Engineer: The target is an RNA methyltransferase from Actinomycetes: MAYDEELAGRIRDAVGAAAGPSGYREIRMFGGLCWTVNTHMAVGTGEDDLMVHVGTDGVEDALALGARRARMGERTMGGVVLVASADLPDPASLDAWVAPAVARARARPPKTPRTPKKSAGRRRSG

The starting nanobody, numbered sequentially like the target, is: EVQLVESGGGLVKPGGSLRLSCAASGFTISNYVMAWFRQAPGKEREFVSAIFPDGFTLYADSVKGRFTISRDNAKNSLYLQMNSLRAEDTAVYYCAASEDGDGLGIVEGDYDYWGQGTLVTVSS

Predicted structure:
């Protein structure tokens, strides 16, 4: 086990509240947990960090707020930052990170497997 | 037009091996995050493995040590070598590609392009 069960419970509650009727999926991965909304990652957790998808355009702002870059091995993962649990002492601090991430995931188009496909929706007759 | 076409699926006994291929056209795979996902009957599609432009690889815990992702940039093709196959590996396997590399590369929503899948059945 590589995540804090108490923190995971707090995150689950925050995601559920923010996602509302849209709901979420909780996926175990790499010894941690990942929550998706509308098929997109919103947040995750490993060890005692909150992992937040902020998008590549949101990383610098998140770093300025005290987040850190997320790494898998030596690779920096795109559009994802880490927030230490010590910086999340109460529900409001947690929601400040979780609610925008859930909103971002809800706003993106859902991605469902389709073949053949190029971009949005369908294709020409043929 | 971007296309991904999987092949190499089939019936195999437990403990056996199989190699899947994914031929890509309309883009250069070395510039994309490439991945394999799978979907067993009645289950949601799940991440199997990914390879990033810089060569970094990821594996789901359930396949790590048994499966190997690789690519051949000259043939513009992605591969999945599957060893020590188990009944729970039975699924339709999908090739996927992501242009921008945003996210962890482990969920469906990280990927823009998908193949139609190839069936792997692991049965006695």
């Amino acid at each position: 086990m590589a995540y804090d069960e108490e923190l995971a419970g707090r995150i689950r509650d925050a995601v559920g509240a923010a996602a509302g009727p849209s709901g979420y999926r909780e996926i175990r991965m790499f010894g941690g947990l990942c929550w998706t909304v509308n098929t997109h990652m919103a947040v995750g957790t490993g060890e005692d960090d909150l992992m937040v998808h902020v998008g590549t355009d949101g990383v610098e702002d998140a770093l300025a707020l005290g987040a850190r870059r997320a790494r898998m091995g030596e690779r920096t993962m795109g559009g994802v930052v880490l927030v230490a649990s010590a910086d999340l002492p109460d529900p409001a601090s947690l929601d400040a990170w979780v609610a925008p991430a859930v909103a971002r995931a809800r706003a993106r188009p859902p991605k469902t497997p389709r073949t053949p496909k190029k971009s949005a929706g369908r294709r020409r007759s043929g | 037009e971007v296309q991904l076409v999987e092949s190499g699926g089939g019936l195999v006994k437990p403990g056996g091996s199989l190699r899947l291929s994914c031929a890509a056209s309309g883009f250069t795979i070395s510039n994309y995050v490439m991945a394999w996902f799978r979907q067993a009957p009645g289950k949601e599609r799940e991440f199997v493995s990914a390879i990033f432009p810089d060569g970094f690889t990821l594996y789901a815990d359930s396949v790590k040590g048994r499966f190997t992702i690789s690519r051949d940039n000259a043939k513009n093709s992605l591969y999945l070598q599957m060893n020590s196959l188990r009944a729970e590996d039975t699924a339709v396997y999908y090739c996927a590609a992501s242009e921008d590399g945003d996210g962890l590369g482990i969920v469906e929503g990280d990927y823009d392009y998908w193949g139609q899948g190839t069936l792997v059945t692991v049965s006695s």

Analyst: All structures and binding effects here are computed estimates, untested by experiment.

Engineer: Is binding preserved in the nanobody with E99D and G105M?

Analyst: Preserved and improved, the predictions say, so this becomes the current lead. Neither CDR3 position contacts the target steadily, before or after. The pose shifts, moving binder Asp102's packing from target His53 to Gly55, so the benefit may be indirect.

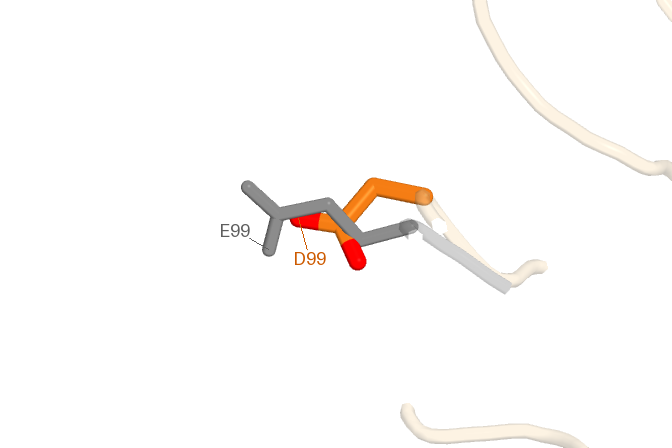
E99D, with no target residue near enough to draw; close-ups show old side chains gray, new ones orange and target residues blue. Each close-up shows one of several predicted models, with close polar atoms joined by dashes; the discussion ignores those that don't recur across predictions.

Engineer: What would you expect from adding F56Y and G103D?

Analyst: The expected result is weaker binding. In CDR3, binder Asp103 trades glycine's backbone hydrogen bond with target Gly78 for a bond to His53, which binder Asp102 loses. In CDR2, Tyr56 keeps target Met72 but leaves Arg75 for Gly73. Either edit could be responsible.

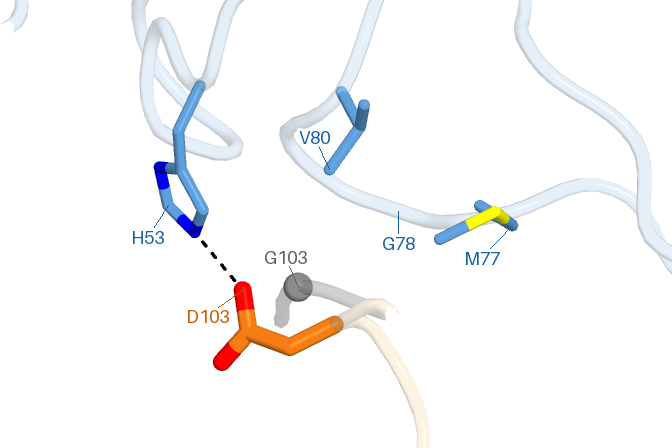
G103D with target His53, Met77, Gly78 and Val80.

Engineer: Would one anticipate D54K binding less well than the current lead?

Analyst: Yes, weaker binding is predicted. Binder Asp54 in CDR2 forms a salt bridge with target Arg75. Lysine finds no steady partner and the pose shifts, plausibly because like charges now replace an attractive pair.

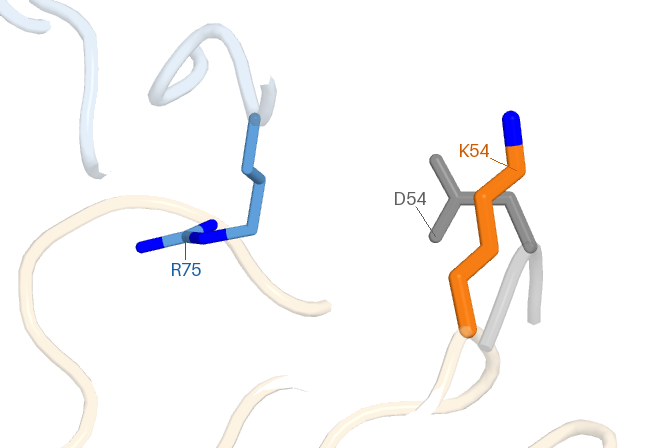
D54K with target Arg75.

Engineer: Do F52K and G103H make the association less stable?

Analyst: Yes, it is predicted to be far less stable. No reliable pose emerges, so the new contacts are unknown. Binder Phe52 in CDR2 normally rests against target Arg75 and Met77. Lysine may repel that arginine, while histidine may crowd the backbone pairing with target Gly78.

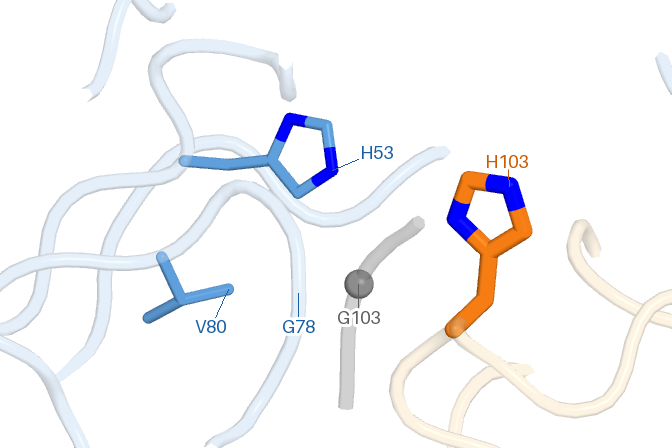
G103H with target His53, Gly78 and Val80.

Engineer: If the current lead acquires D102I and E108G, which way does binding move?

Analyst: Sharply downward in the predictions, with no dependable pose. In CDR3, isoleucine cannot reproduce Asp102's side-chain hydrogen bond to target His53. Binder Glu108 only grazes target Thr39, Lys111 and Pro113, though glycine there might loosen the loop.

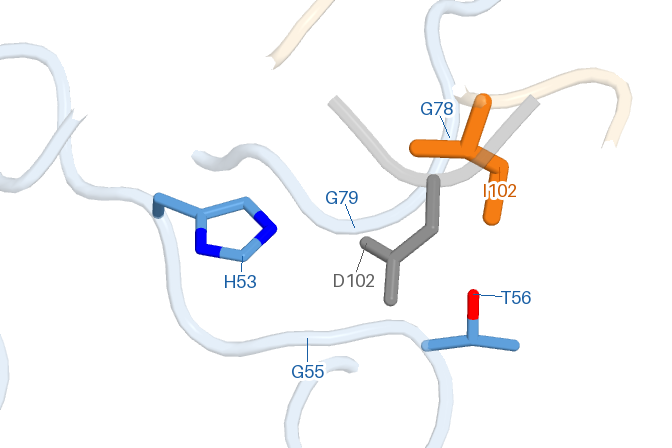
D102I, laid onto the earlier design's pose, with target His53, Gly55, Thr56, Gly78 and Gly79.

Engineer: Is binding preserved with Y59R and D100K?

Analyst: Preserved and improved, as modelled, making this design the current lead. Binder position 59 in CDR2 only brushes target Phe30 either way, and position 100 in CDR3 still has no steady contact. Elsewhere, binder Phe56 gains target Met77, and binder Leu104 exchanges target Met41 and Val80 for Phe30. That repacking may help, but neither edit can be credited alone.

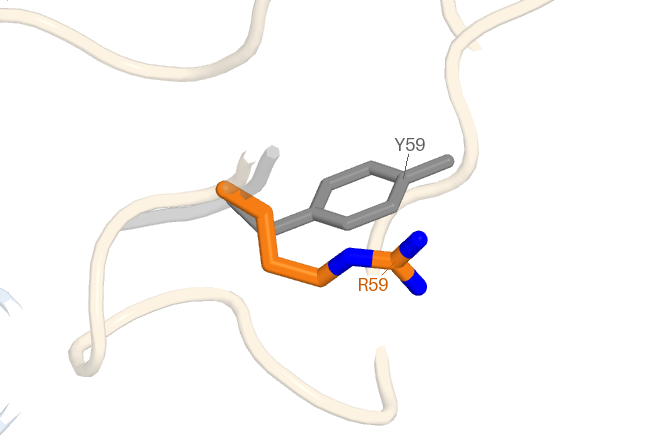
Y59R, with no target residue near enough to draw.

Engineer: What would you expect from D54E?

Analyst: Weaker binding is expected. The salt bridge to target Arg75 survives, but packing is lost between binder Asp102 and target His53, and between binder Tyr113 and target Arg114. Charge alone seems insufficient, and aspartate's shorter reach may fit better.

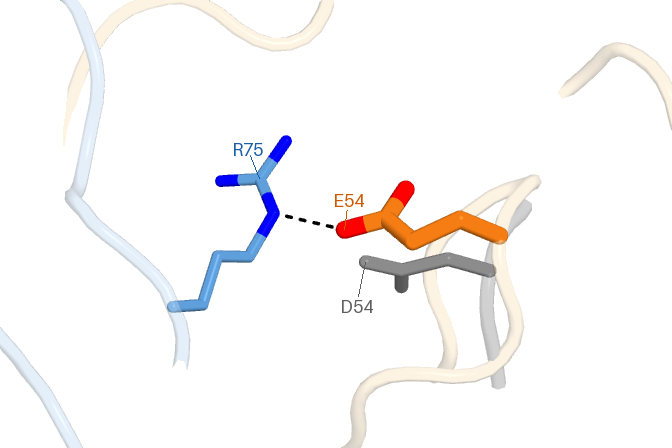
D54E with target Arg75.

Engineer: Would the design with I106F and D112W be expected to bind less well than the current lead?

Analyst: Yes, weaker binding is predicted. In CDR3, Phe106 keeps isoleucine's contacts with target Met29 and Phe30 and adds Cys34 and Met72. Binder Trp112 lies against target Lys111 but gives up aspartate's salt bridge to it, along with a backbone hydrogen bond to target Arg114. Those polar losses may outweigh the added packing, or the phenylalanine may itself fit poorly.

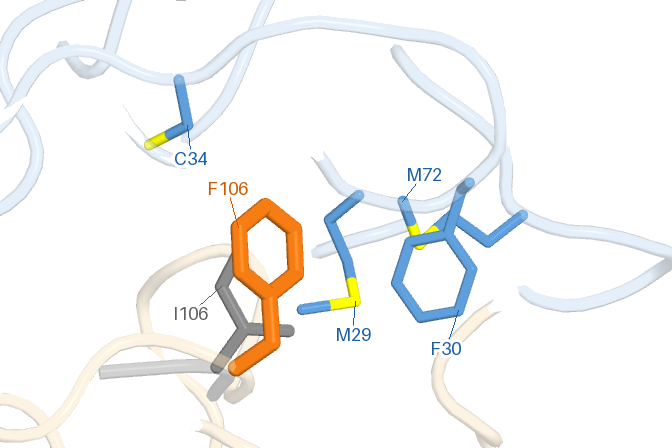
I106F with target Met29, Phe30, Cys34 and Met72.

Engineer: Do I106D and G109E make the association less stable?

Analyst: Yes, far less stable by prediction, and the pose is uncertain. A charge at binder position 106 probably suits the nonpolar target Met29 and Phe30 poorly. Glutamate also adds bulk and charge where CDR3's Gly109 skims target Thr39 and Lys111.

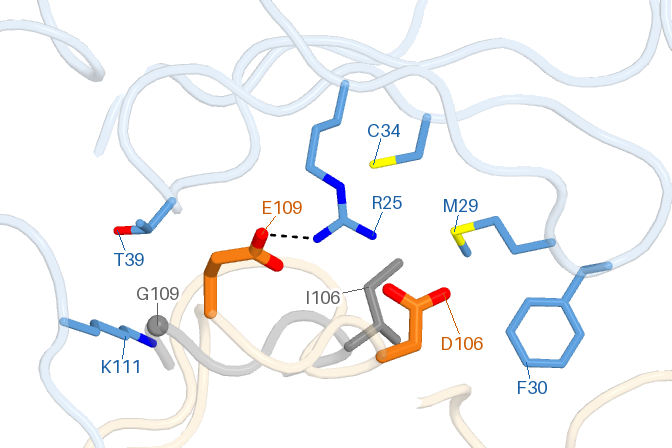
G109E and I106D with target Arg25, Met29, Phe30, Cys34, Thr39 and Lys111.

Engineer: If the current lead acquires G101E, which way does binding move?

Analyst: Upward, the predictions suggest, and this design becomes the current lead. Binder Gly101 in CDR3 has no steady contact, whereas glutamate forms a salt bridge with target Arg75. Arginine can engage several carboxylates, so joining binder Asp54 there probably explains the gain from this lone edit.

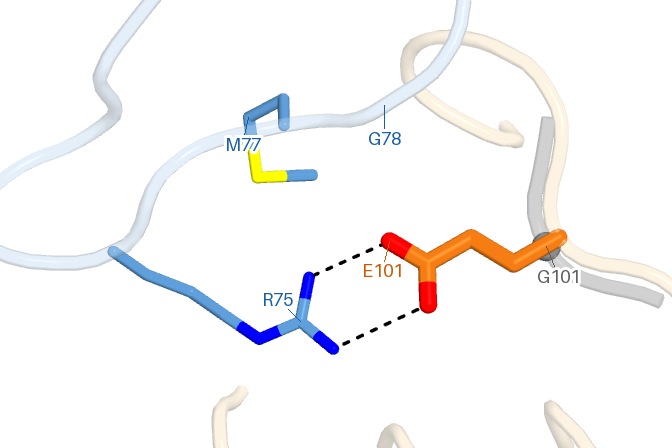
G101E with target Arg75, Met77 and Gly78.

Engineer: Is binding preserved with F52Y and L104R?

Analyst: No, predicted binding is greatly reduced. Binder Leu104 in CDR3 nestles among target Phe30, Met51, Met72 and Met77, and arginine loses Met72 and Met77. Binder Tyr52 keeps target Arg75 but also loses Met77 as the pose shifts. Charge in this oily patch is a likely cause, though tyrosine's hydroxyl may contribute.

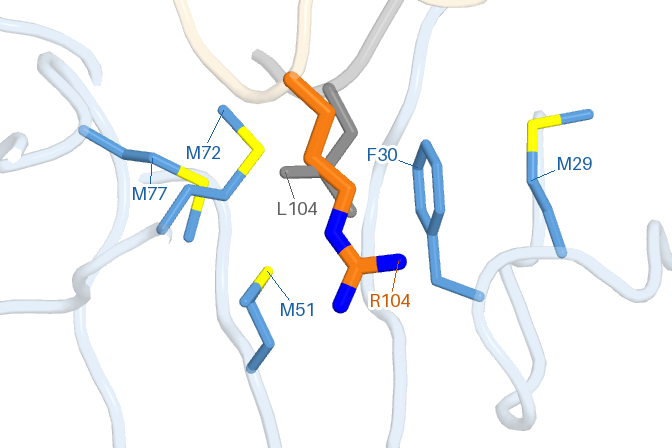
L104R with target Met29, Phe30, Met51, Met72 and Met77.

Engineer: What would you expect from Y32W and G109Y?

Analyst: Much weaker binding is expected. Binder position 32 in CDR1 makes no steady contact with either ring. Binder Tyr109 presses against target Thr39, His40 and Lys111, which glycine merely brushes, and the pose shifts. The added bulk may displace the nanobody, but the contacts don't explain so large a drop.

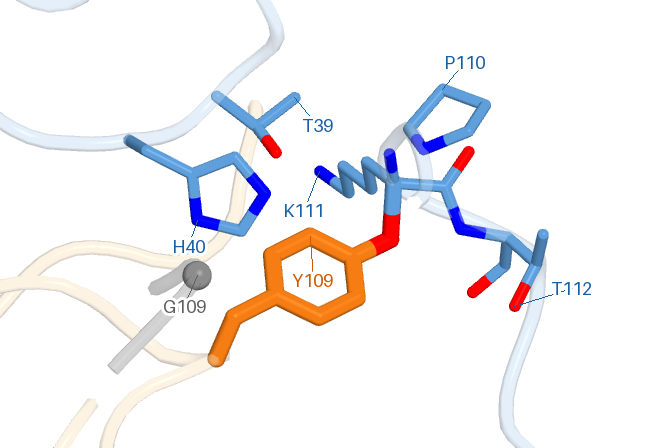
G109Y with target Thr39, His40, Pro110, Lys111 and Thr112.

Engineer: Would one anticipate the design with N31Q and I106M binding less well?

Analyst: Yes, the predicted outcome is weaker binding. Position 31 in CDR1 remains without a steady partner. Binder Met106 keeps target Met29 and Phe30 and reaches Met72, but the pose shifts, and binder Asp61 and Leu104 lose contacts with target Phe30. The longer side chain may disturb its neighbors.

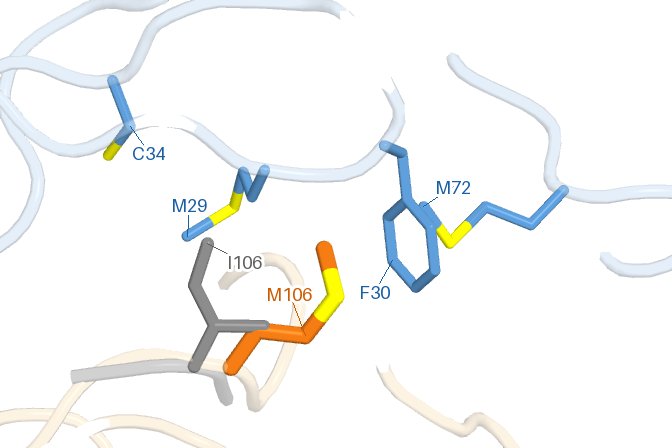
I106M with target Met29, Phe30, Cys34 and Met72.

Engineer: Do I106N and Y113N make the association less stable?

Analyst: No, predicted stability is about the same, and the current lead stays. Binder Asn106 still lies against target Met29 and Phe30, while CDR3 position 113 has no steady contact in either design. Asparagine is polar, so compact size and neutrality may matter more than hydrophobicity at 106.

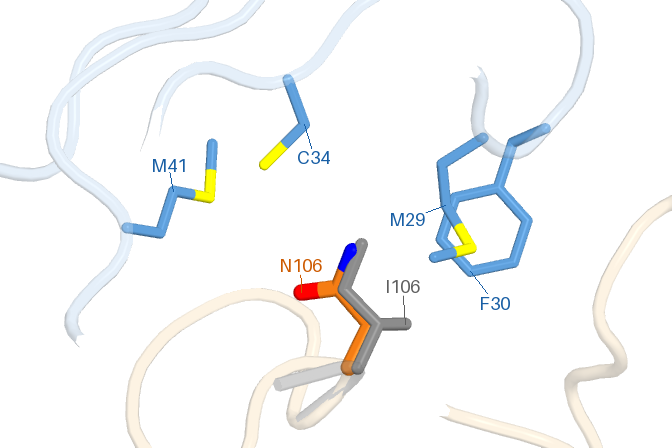
I106N with target Met29, Phe30, Cys34 and Met41.

Engineer: If the current lead acquires R59K and G109T, where does binding move?

Analyst: Probably nowhere; the prediction stays flat, so neither edit is kept. Binder Lys59 grazes target Phe30 as arginine does. Binder Thr109 turns glycine's light touch into packing and hydrogen bonds with target Thr39 and Lys111, perhaps only repaying the cost of displacing water.

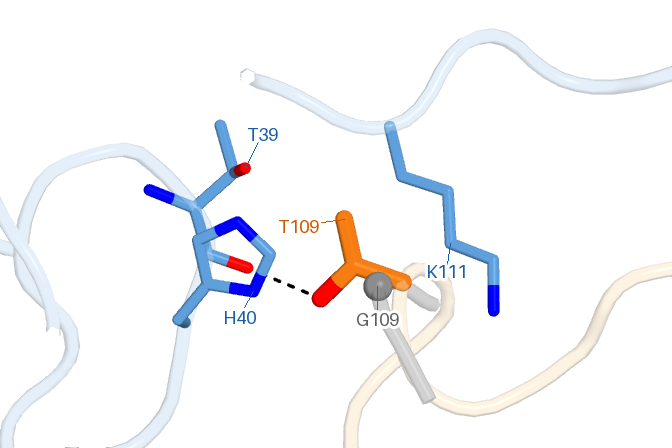
G109T with target Thr39, His40 and Lys111.

Engineer: Which design is best overall?

Analyst: The one carrying Y59R, E99D, D100K, G101E and G105M, predicted to bind far better than the start, with a confidently modelled interface: EVQLVESGGGLVKPGGSLRLSCAASGFTISNYVMAWFRQAPGKEREFVSAIFPDGFTLRADSVKGRFTISRDNAKNSLYLQMNSLRAEDTAVYYCAASDKEDGLMIVEGDYDYWGQGTLVTVSS

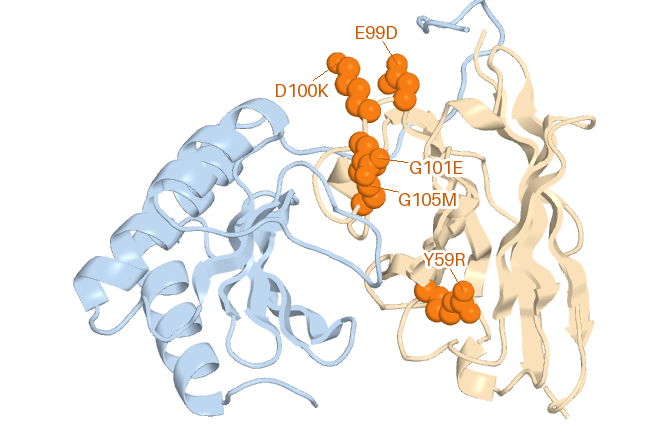
The final complex, target pale blue and binder pale orange, with side chains that differ from the start as orange spheres.

Engineer: What does this target want from a binder?

Analyst: The predictions favor nonpolar side chains over target Met29, Phe30, Met51, Met72 and Met77, supplied by binder Phe52, Phe56, Leu58, Leu104 and Ile106. Around that patch they favor acids: binder Asp54 and Glu101 at target Arg75, binder Asp102 at target His53, and binder Asp112 at target Lys111. They also favor keeping binder Gly103 for its backbone bond to target Gly78.

On the binder, they disfavor lysine or a longer acid at 54, positive charge at 52 or 104, charge or extra reach at 106, and tyrosine or glutamate at 109, where threonine appears tolerated. Only 54 and 101 are edited alone, so the other preferences are less certain.